# Design review: a nanobody against a Brachyspira PIN domain-containing protein

The surface this nanobody covers on its target, a PIN domain-containing protein from Brachyspira, is made of helical segments and the loops beside them. It mixes aliphatic side chains and tyrosines with polar and charged residues.

Target sequence: MNNKLINVCCLPDTSAISCILSSQDNKLNIHEEERINSLRILKEEINDFVISALVIHELVLGLEEKYLKDDAFIIIMNYIKSYFNSLKIEPLGTKSLKKYREIYNENKFLNKDRAKHKVDALIISNASSYAELNADRYSDFWFLTEDKTMLKYKVNNLKIYSLSDAVKATGRLI

Starting nanobody: QVQLVESGGGLVQPGRSLRLSCAASGYTISDKFSAWYRQAPGKQRELVASINLNDGAVYADSVKGRFTISRDNGKNTVYLQMNSLKPEDTAVYYCNVGFISYWGQGTQVTVSS

In silico complex, binder last:
């Protein structure tokens, strides 16, 4: 049976991939185990992953505040890059900022934490801008999040999935 | 309980070699991030070498070509082979697994005439 990669671009946020770092600890709760398994399946089916530079920043801040501030960026960046077959880190551009105002305003009542909403809206706006610029390269763009509030966001050029729902969309079993 | 036991440090002359070992118990190192750091007196701890889930290795510029990180999953042990040692390699060397979560007690390496 031939394994063919699905022509989808996946754009995970921090909540979708932080489990990659947690997998380095001895204990994973069942939710973290499910997320790791889902990511393993997704990277067998999908070649191209794109994350906002803000996601790397959030991952680094979580570790840098504790221990190895100067080295944390390099360690996290290299580890995340090695986990995926093809990973692009997408910087913020002016087109992301244009989409930010629309997405922020359309979804601002879903999240009472204004600081969190500003960052979340910026990350998904970055993904939406990438999808718009690359619309002819992929059949679909999947924004991956485990944040229950983010799963409710409306962004017209992204399918917003939890990791488990993205796996189901590939036709694979978990 | 995670325990990392470092060994292989000591006093050596410049140009000689040492092999550091870090035996892990209570933590499985296969397919995980492991690293060696060092800290010289009065200096910040710095990354020396790391090995990722694909056995890909990353080295500090100051040790590239002289040091090699490796692991033996059967022995659950991470190694640092240090060749062509220089006085500036003098430091306490620490084994690290789980990014920042678990650390050994450190082993002293002194390179001196």

Every structure and every effect on binding described here comes from computational prediction, not from measurement. Residues are numbered sequentially along each chain, not by an antibody scheme. Each mutant is built on and compared with the working design, the best one so far. At first that is the starting nanobody, which the model cannot place on the target with confidence.

## I100Y

I100Y in CDR3: a probable improvement in predicted binding. The binder now settles into a defined position. Its Y100 lies against target Y67, K69 and I75 and hydrogen-bonds to target D71 and the backbone of A72. A broad ring with a polar tip plausibly suits this mixed patch better than isoleucine does. I100Y enters the working design.

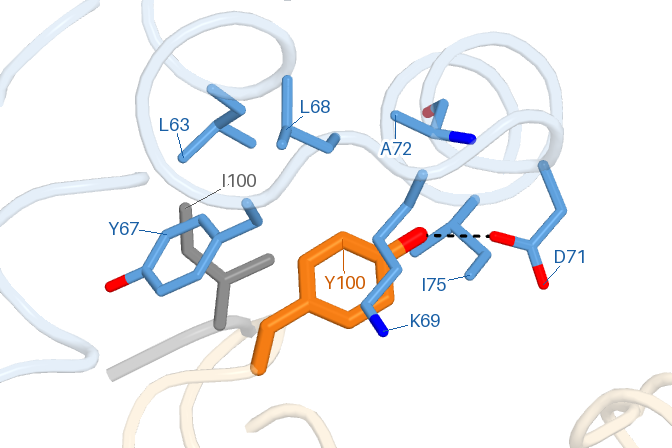
I100Y beside target Y67, K69, D71, A72 and I75, with the old side chain gray, the new one orange and target residues blue. These views use one predicted model apiece and draw its polar contacts as dashes; only those that persist from model to model count as bonds in the text.

## K32V

The K32V variant is predicted to bind the target far worse. In the working design, K32 of CDR1 rests against target Q24; with valine, no reliable complex emerges. The short, branched side chain may lack the reach or the charge that lysine supplies. K32 stays.

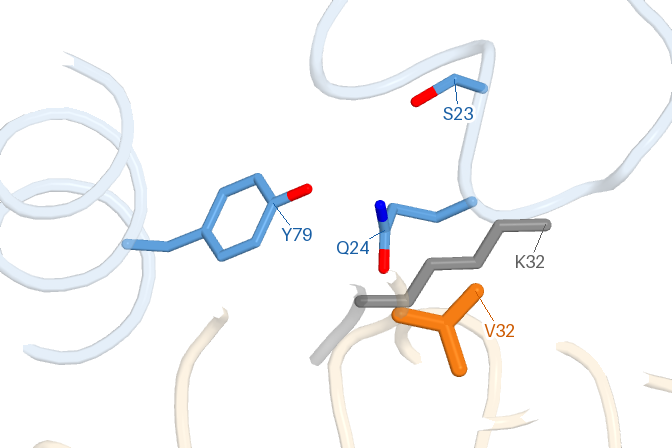
K32V with target S23, Q24 and Y79.

## L53Y/F99Y/Y100D

The binder bearing L53Y/F99Y/Y100D is expected to stick far worse than the working design, and its placement becomes uncertain. Beforehand, binder L53 contacts target Y79, S82 and Y83, while binder F99 sits among target L21, Q24, I75, I76 and Y79. Y100D removes the ring just gained and could put an acid near target D71, but the replacements cannot be judged separately here. None is kept.

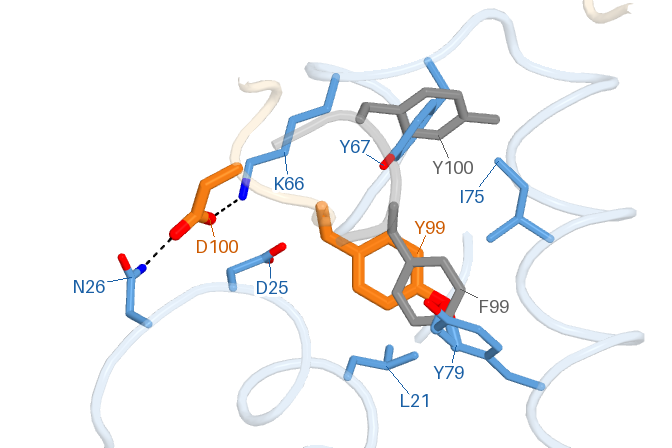
F99Y and Y100D with target L21, D25, Y67, I75 and Y79.

## G26S/F33L/N52R

G26S/F33L/N52R: a probable large impairment, with no dependable modelled complex. In the working design, the backbones of binder G26 and F33 hydrogen-bond to target N26 and Q24 respectively. Binder F33 also leans on target I75 and Y79, and binder N52 on the same Y79. Lost glycine flexibility or a bulky arginine could each disturb this arrangement. The mutant is set aside.

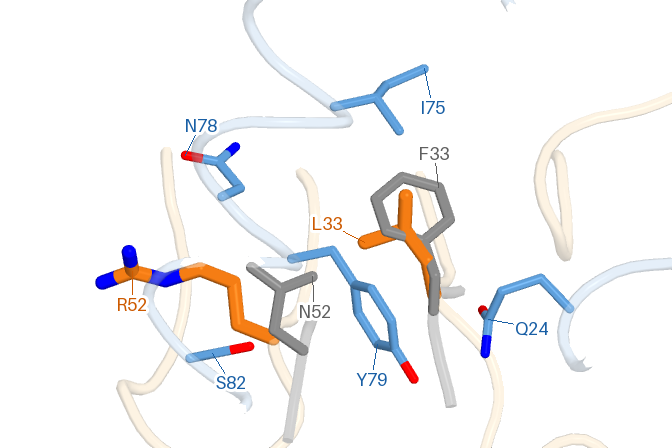
F33L and N52R with target Q24, I75, N78, Y79 and S82.

## Y100V

The Y100V variant binds the target worse, by prediction, and no longer docks convincingly. Valine is short for the span across target Y67, K69 and I75, and has no hydroxyl to offer target D71 or A72. The result echoes the starting isoleucine and suggests that branched hydrophobic bulk is not enough here. Y100 stays.

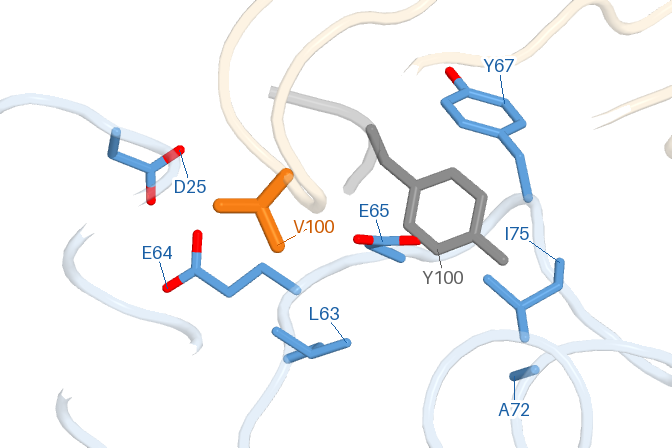
Y100V with target L63, Y67, A72 and I75.

## Y27D/G98F/Y102W

With Y27D/G98F/Y102W, the binder is predicted to hold the target far less well than the working design, and has no clear binding position. Before the change, binder Y27 hydrogen-bonds to the backbone of target Q24. Binder G98 only grazes that glutamine, and binder Y102 brushes target Q24, D25 and N26. A lost hydrogen bond or crowding by larger rings might be responsible. The working design is unchanged.

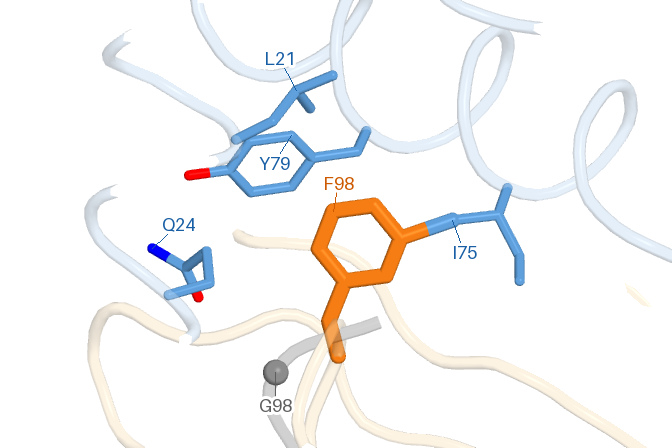
G98F with target L21, Q24, I75 and Y79.

## F33N/L53I/Y100P

F33N/L53I/Y100P: a probable large impairment in computed binding. The model loses its fix on the complex, in which binder F33 and L53 flank target Y79 and binder Y100 reaches target Y67. Proline removes that last ring and constrains the CDR3 backbone, which makes it a reasonable suspect, though this mutant does not isolate it. Nothing is carried forward.

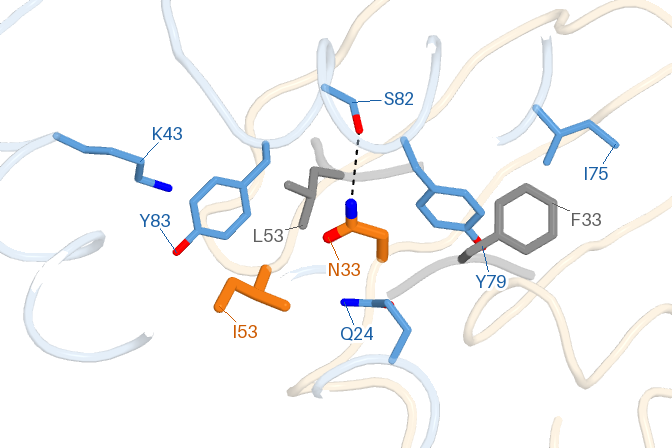
F33N and L53I with target Q24, I75, Y79, S82 and Y83.

## S34M/L53P/S101K

The S34M/L53P/S101K variant is predicted to bind the target better. Binder position 101 trades serine's hydrogen bond to target Y67 for a lysine salt bridge with target D25. Binder P53 keeps leucine's contact with target Y79 but gives up S82 and Y83. Binder position 34 makes no consistent contact before or after. Elsewhere, binder V2 and Y27 come against target N26, and binder N52 moves from target Y79 to S82.

The charge pair is an attractive explanation, but a stiffer CDR2 or altered internal packing could also contribute. All three replacements join the working design.

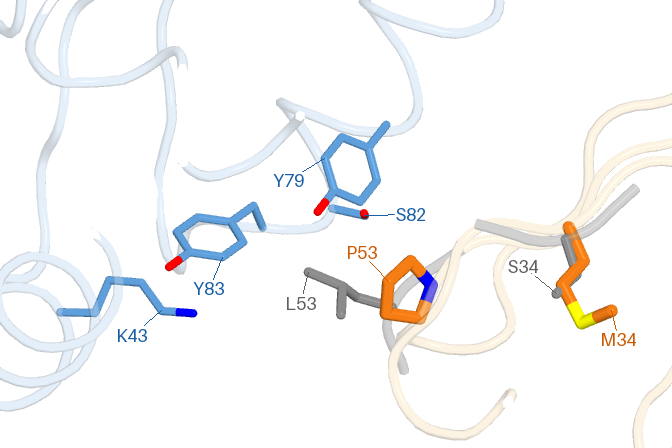
L53P and S34M with target K43, Y79, S82 and Y83.

## F33N

The binder bearing F33N is expected to stick far better than the working design. N33 keeps the backbone hydrogen bond to target Q24 and the contact with Y79, while letting go of I75. Binder D31 and R45 gain backbone hydrogen bonds to target Q24 and K69 respectively, and framework L47 meets target D71. Binder Y37 and Y100 lose their hydrogen bonds to that aspartate.

The spread of these changes suggests that a compact amide lets the whole binder seat more favorably. The earlier loss with F33N/L53I/Y100P therefore likely reflects the other replacements or the different background. F33N is carried forward.

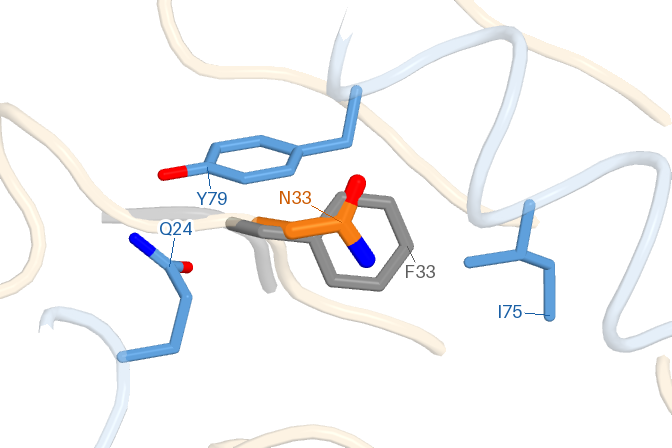
F33N with target Q24, I75 and Y79.

## Y100S

Y100S: a probable large impairment in modelled binding. Binder Y100 by now lies against target L63, Y67 and A72, whereas serine only skims target Q24, D25 and Y67. Binder F99 and K101 pick up contacts nearby, but binder G26, D31 and R45 lose their backbone hydrogen bonds to the target. Since the bond from Y100 to target D71 is already gone, the ring's bulk appears to be what matters. Y100 stays.

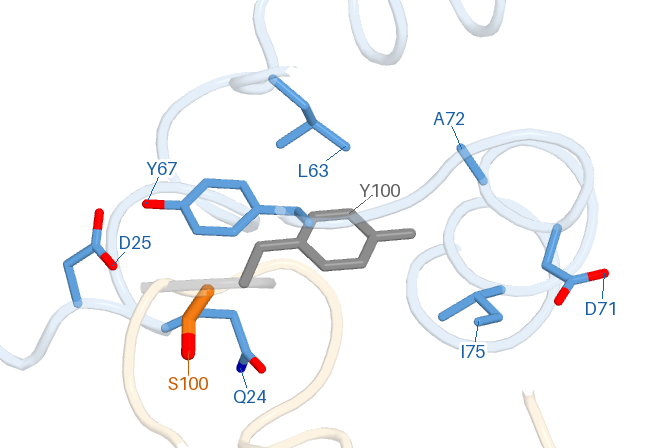
Y100S with target Q24, D25, L63, Y67 and A72.

## G98V

The G98V variant binds the target far worse, according to the model, which can no longer position it reliably. Binder G98 makes only glancing contact with target Q24, so its value may lie in leaving space or permitting a particular CDR3 shape. Either would also fit the mutant containing G98F. Glycine is retained.

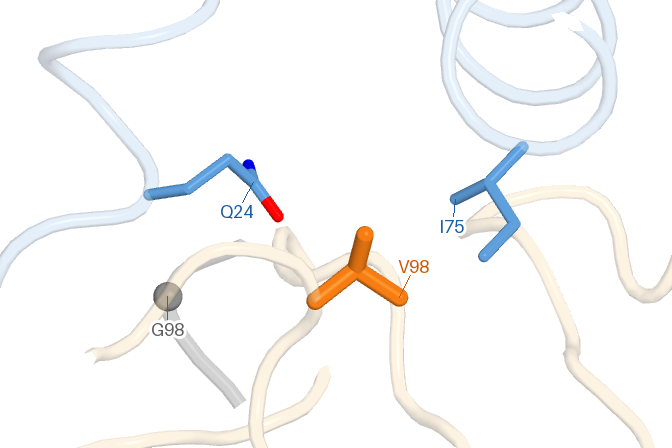
G98V, with the variant laid onto the earlier design's pose, beside target Q24 and I75.

## D31N

The binder bearing D31N is predicted to stick about as well as the working design. Either residue hydrogen-bonds to target Q24 through its own backbone, which may explain why the charge matters little. New hydrogen bonds from binder Q44 to target K69, and from the binder L47 backbone to target D71, bring no clear benefit. The working design keeps D31.

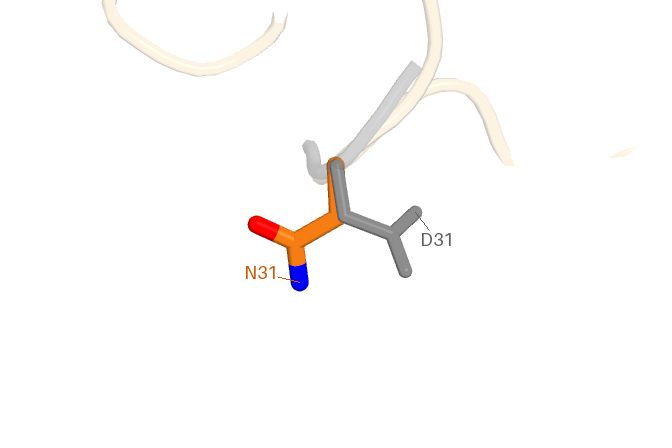
D31N, with no target residue close enough to be drawn.

## N33R

N33R: a probable large impairment in predicted binding. Arginine preserves the backbone bond to target Q24 and the contact with Y79. The losses come farther away, between binder R45 and target K69, binder L47 and target D71, and binder N52 and the target N78 backbone. Binder Y100 regains its bond to target D71. This partly reverses the changes seen with F33N, suggesting that a large side chain here spoils the seating. N33 stays.

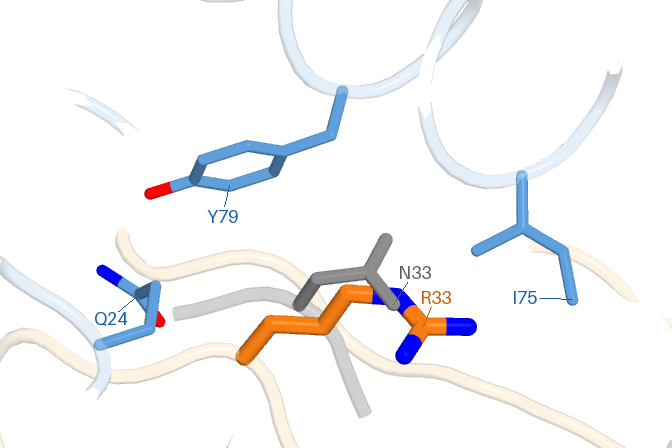
N33R with target Q24, I75 and Y79.

## K32N

The K32N variant is computed to bind the target far worse. Asparagine keeps the contact with target Q24 and even adds a hydrogen bond to it, while framework W103 loses touch with target Y67. These contacts do not readily explain so large a drop. Together with K32V, the result hints that lysine's length or charge matters, and K32 is retained.

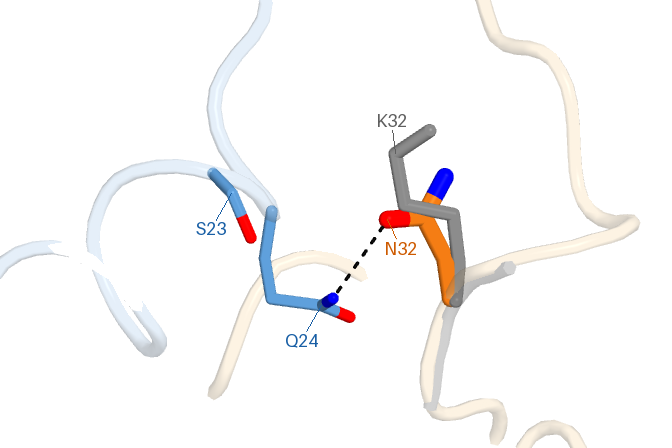
K32N with target S23 and Q24.

## D31G/K32T/N33T

With D31G/K32T/N33T, the binder is expected to hold on far less well than the working design. All three positions keep their contacts with target Q24, but binder T33 no longer reaches target Y79, and binder R45 loses its backbone bond to target K69. Removing the lysine is a plausible cause, given the single replacements there, although the other changes may share the blame. None is adopted.

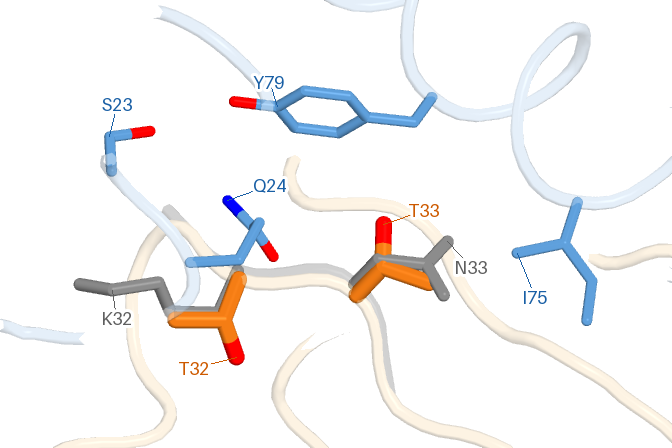
N33T and K32T with target S23, Q24, I75 and Y79.

## F99A

F99A: a probable large impairment in modelled binding. Of phenylalanine's contacts with target L21, Q24, I75, I76 and Y79, alanine keeps only Y79, and the binder shifts on the target. Binder Y37 now meets target I75, binder L47 moves from target D71 to N78, and binder R45 forms a salt bridge with target D71. Binder D31 and R45 lose their backbone bonds. The new contacts apparently cannot make up for taking the ring out of a largely hydrophobic pocket. F99 stays.

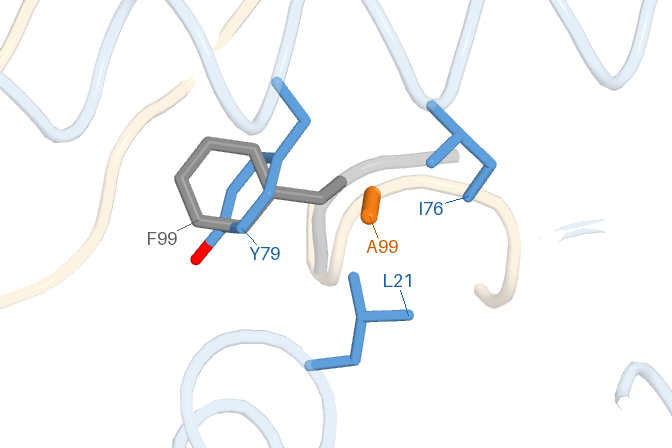
F99A, with the old binder laid onto the new pose, beside target L21, I76 and Y79.

## F99Y

The F99Y variant binds the target far worse, by prediction. Tyrosine keeps all of phenylalanine's contacts and adds target L63, so the contacts alone do not explain the result. One possibility is that its hydroxyl is buried without a hydrogen-bond partner. The working design keeps F99.

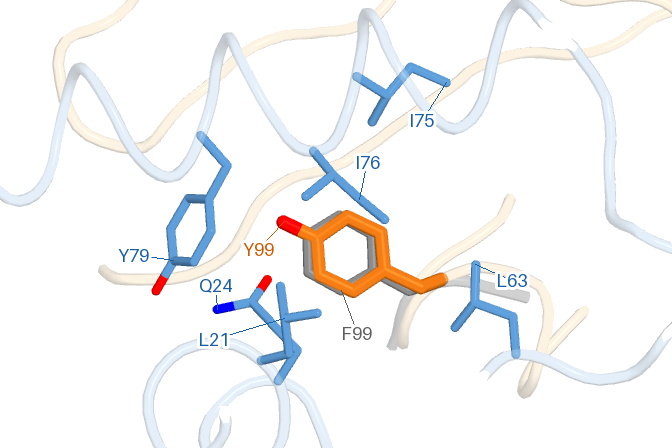
F99Y with target L21, Q24, L63, I75, I76 and Y79.

## F33N/S34M/L53P/I100Y/S101K

The best design overall carries these five replacements. It is predicted to bind far better than the starting nanobody, with moderate confidence in the modelled interface.

Final sequence: QVQLVESGGGLVQPGRSLRLSCAASGYTISDKNMAWYRQAPGKQRELVASINPNDGAVYADSVKGRFTISRDNGKNTVYLQMNSLKPEDTAVYYCNVGFYKYWGQGTQVTVSS

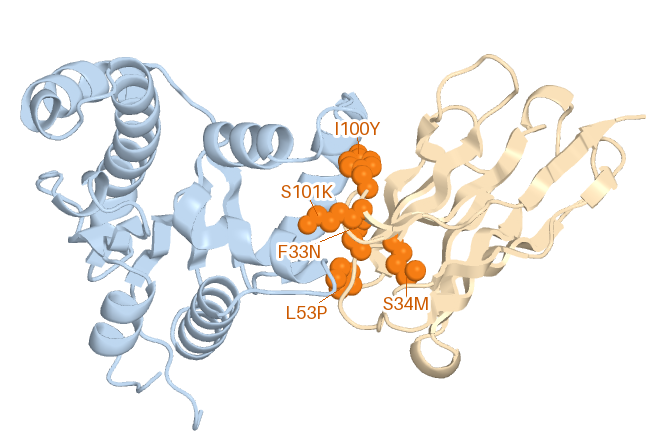
The whole final complex, with the target pale blue, the binder pale orange and the side chains that differ from the start as orange spheres.

## What this target wants from a binder

The predictions favor two aromatic anchors in CDR3. Binder position 99 wants phenylalanine, among target L21, I75, I76 and Y79; alanine appears too small and tyrosine too polar or too long. Position 100 does best with tyrosine, lying against target L63, Y67 and A72. Glycine is preferred at 98. Binder K101 pairs with target D25, though its benefit is seen only together with M34 and P53.

In CDR1, the predictions favor a long, positive lysine at 32 and a compact, polar asparagine at 33, while 31 accepts aspartate or asparagine. This loop holds target Q24 and N26 largely through hydrogen bonds involving backbone. CDR2 covers target N78, Y79 and S82, and framework R45, L47 and W103 extend the interface to target K69, D71 and Y67, but no single replacement tests these binder positions.

The changes the predictions disfavor are bulk at binder positions 33 or 98, a shorter neutral residue at 32, a hydroxyl on the ring at 99, and loss of the ring at either 99 or 100. At positions 32 and 99, even a replacement that adds a contact can weaken predicted binding greatly.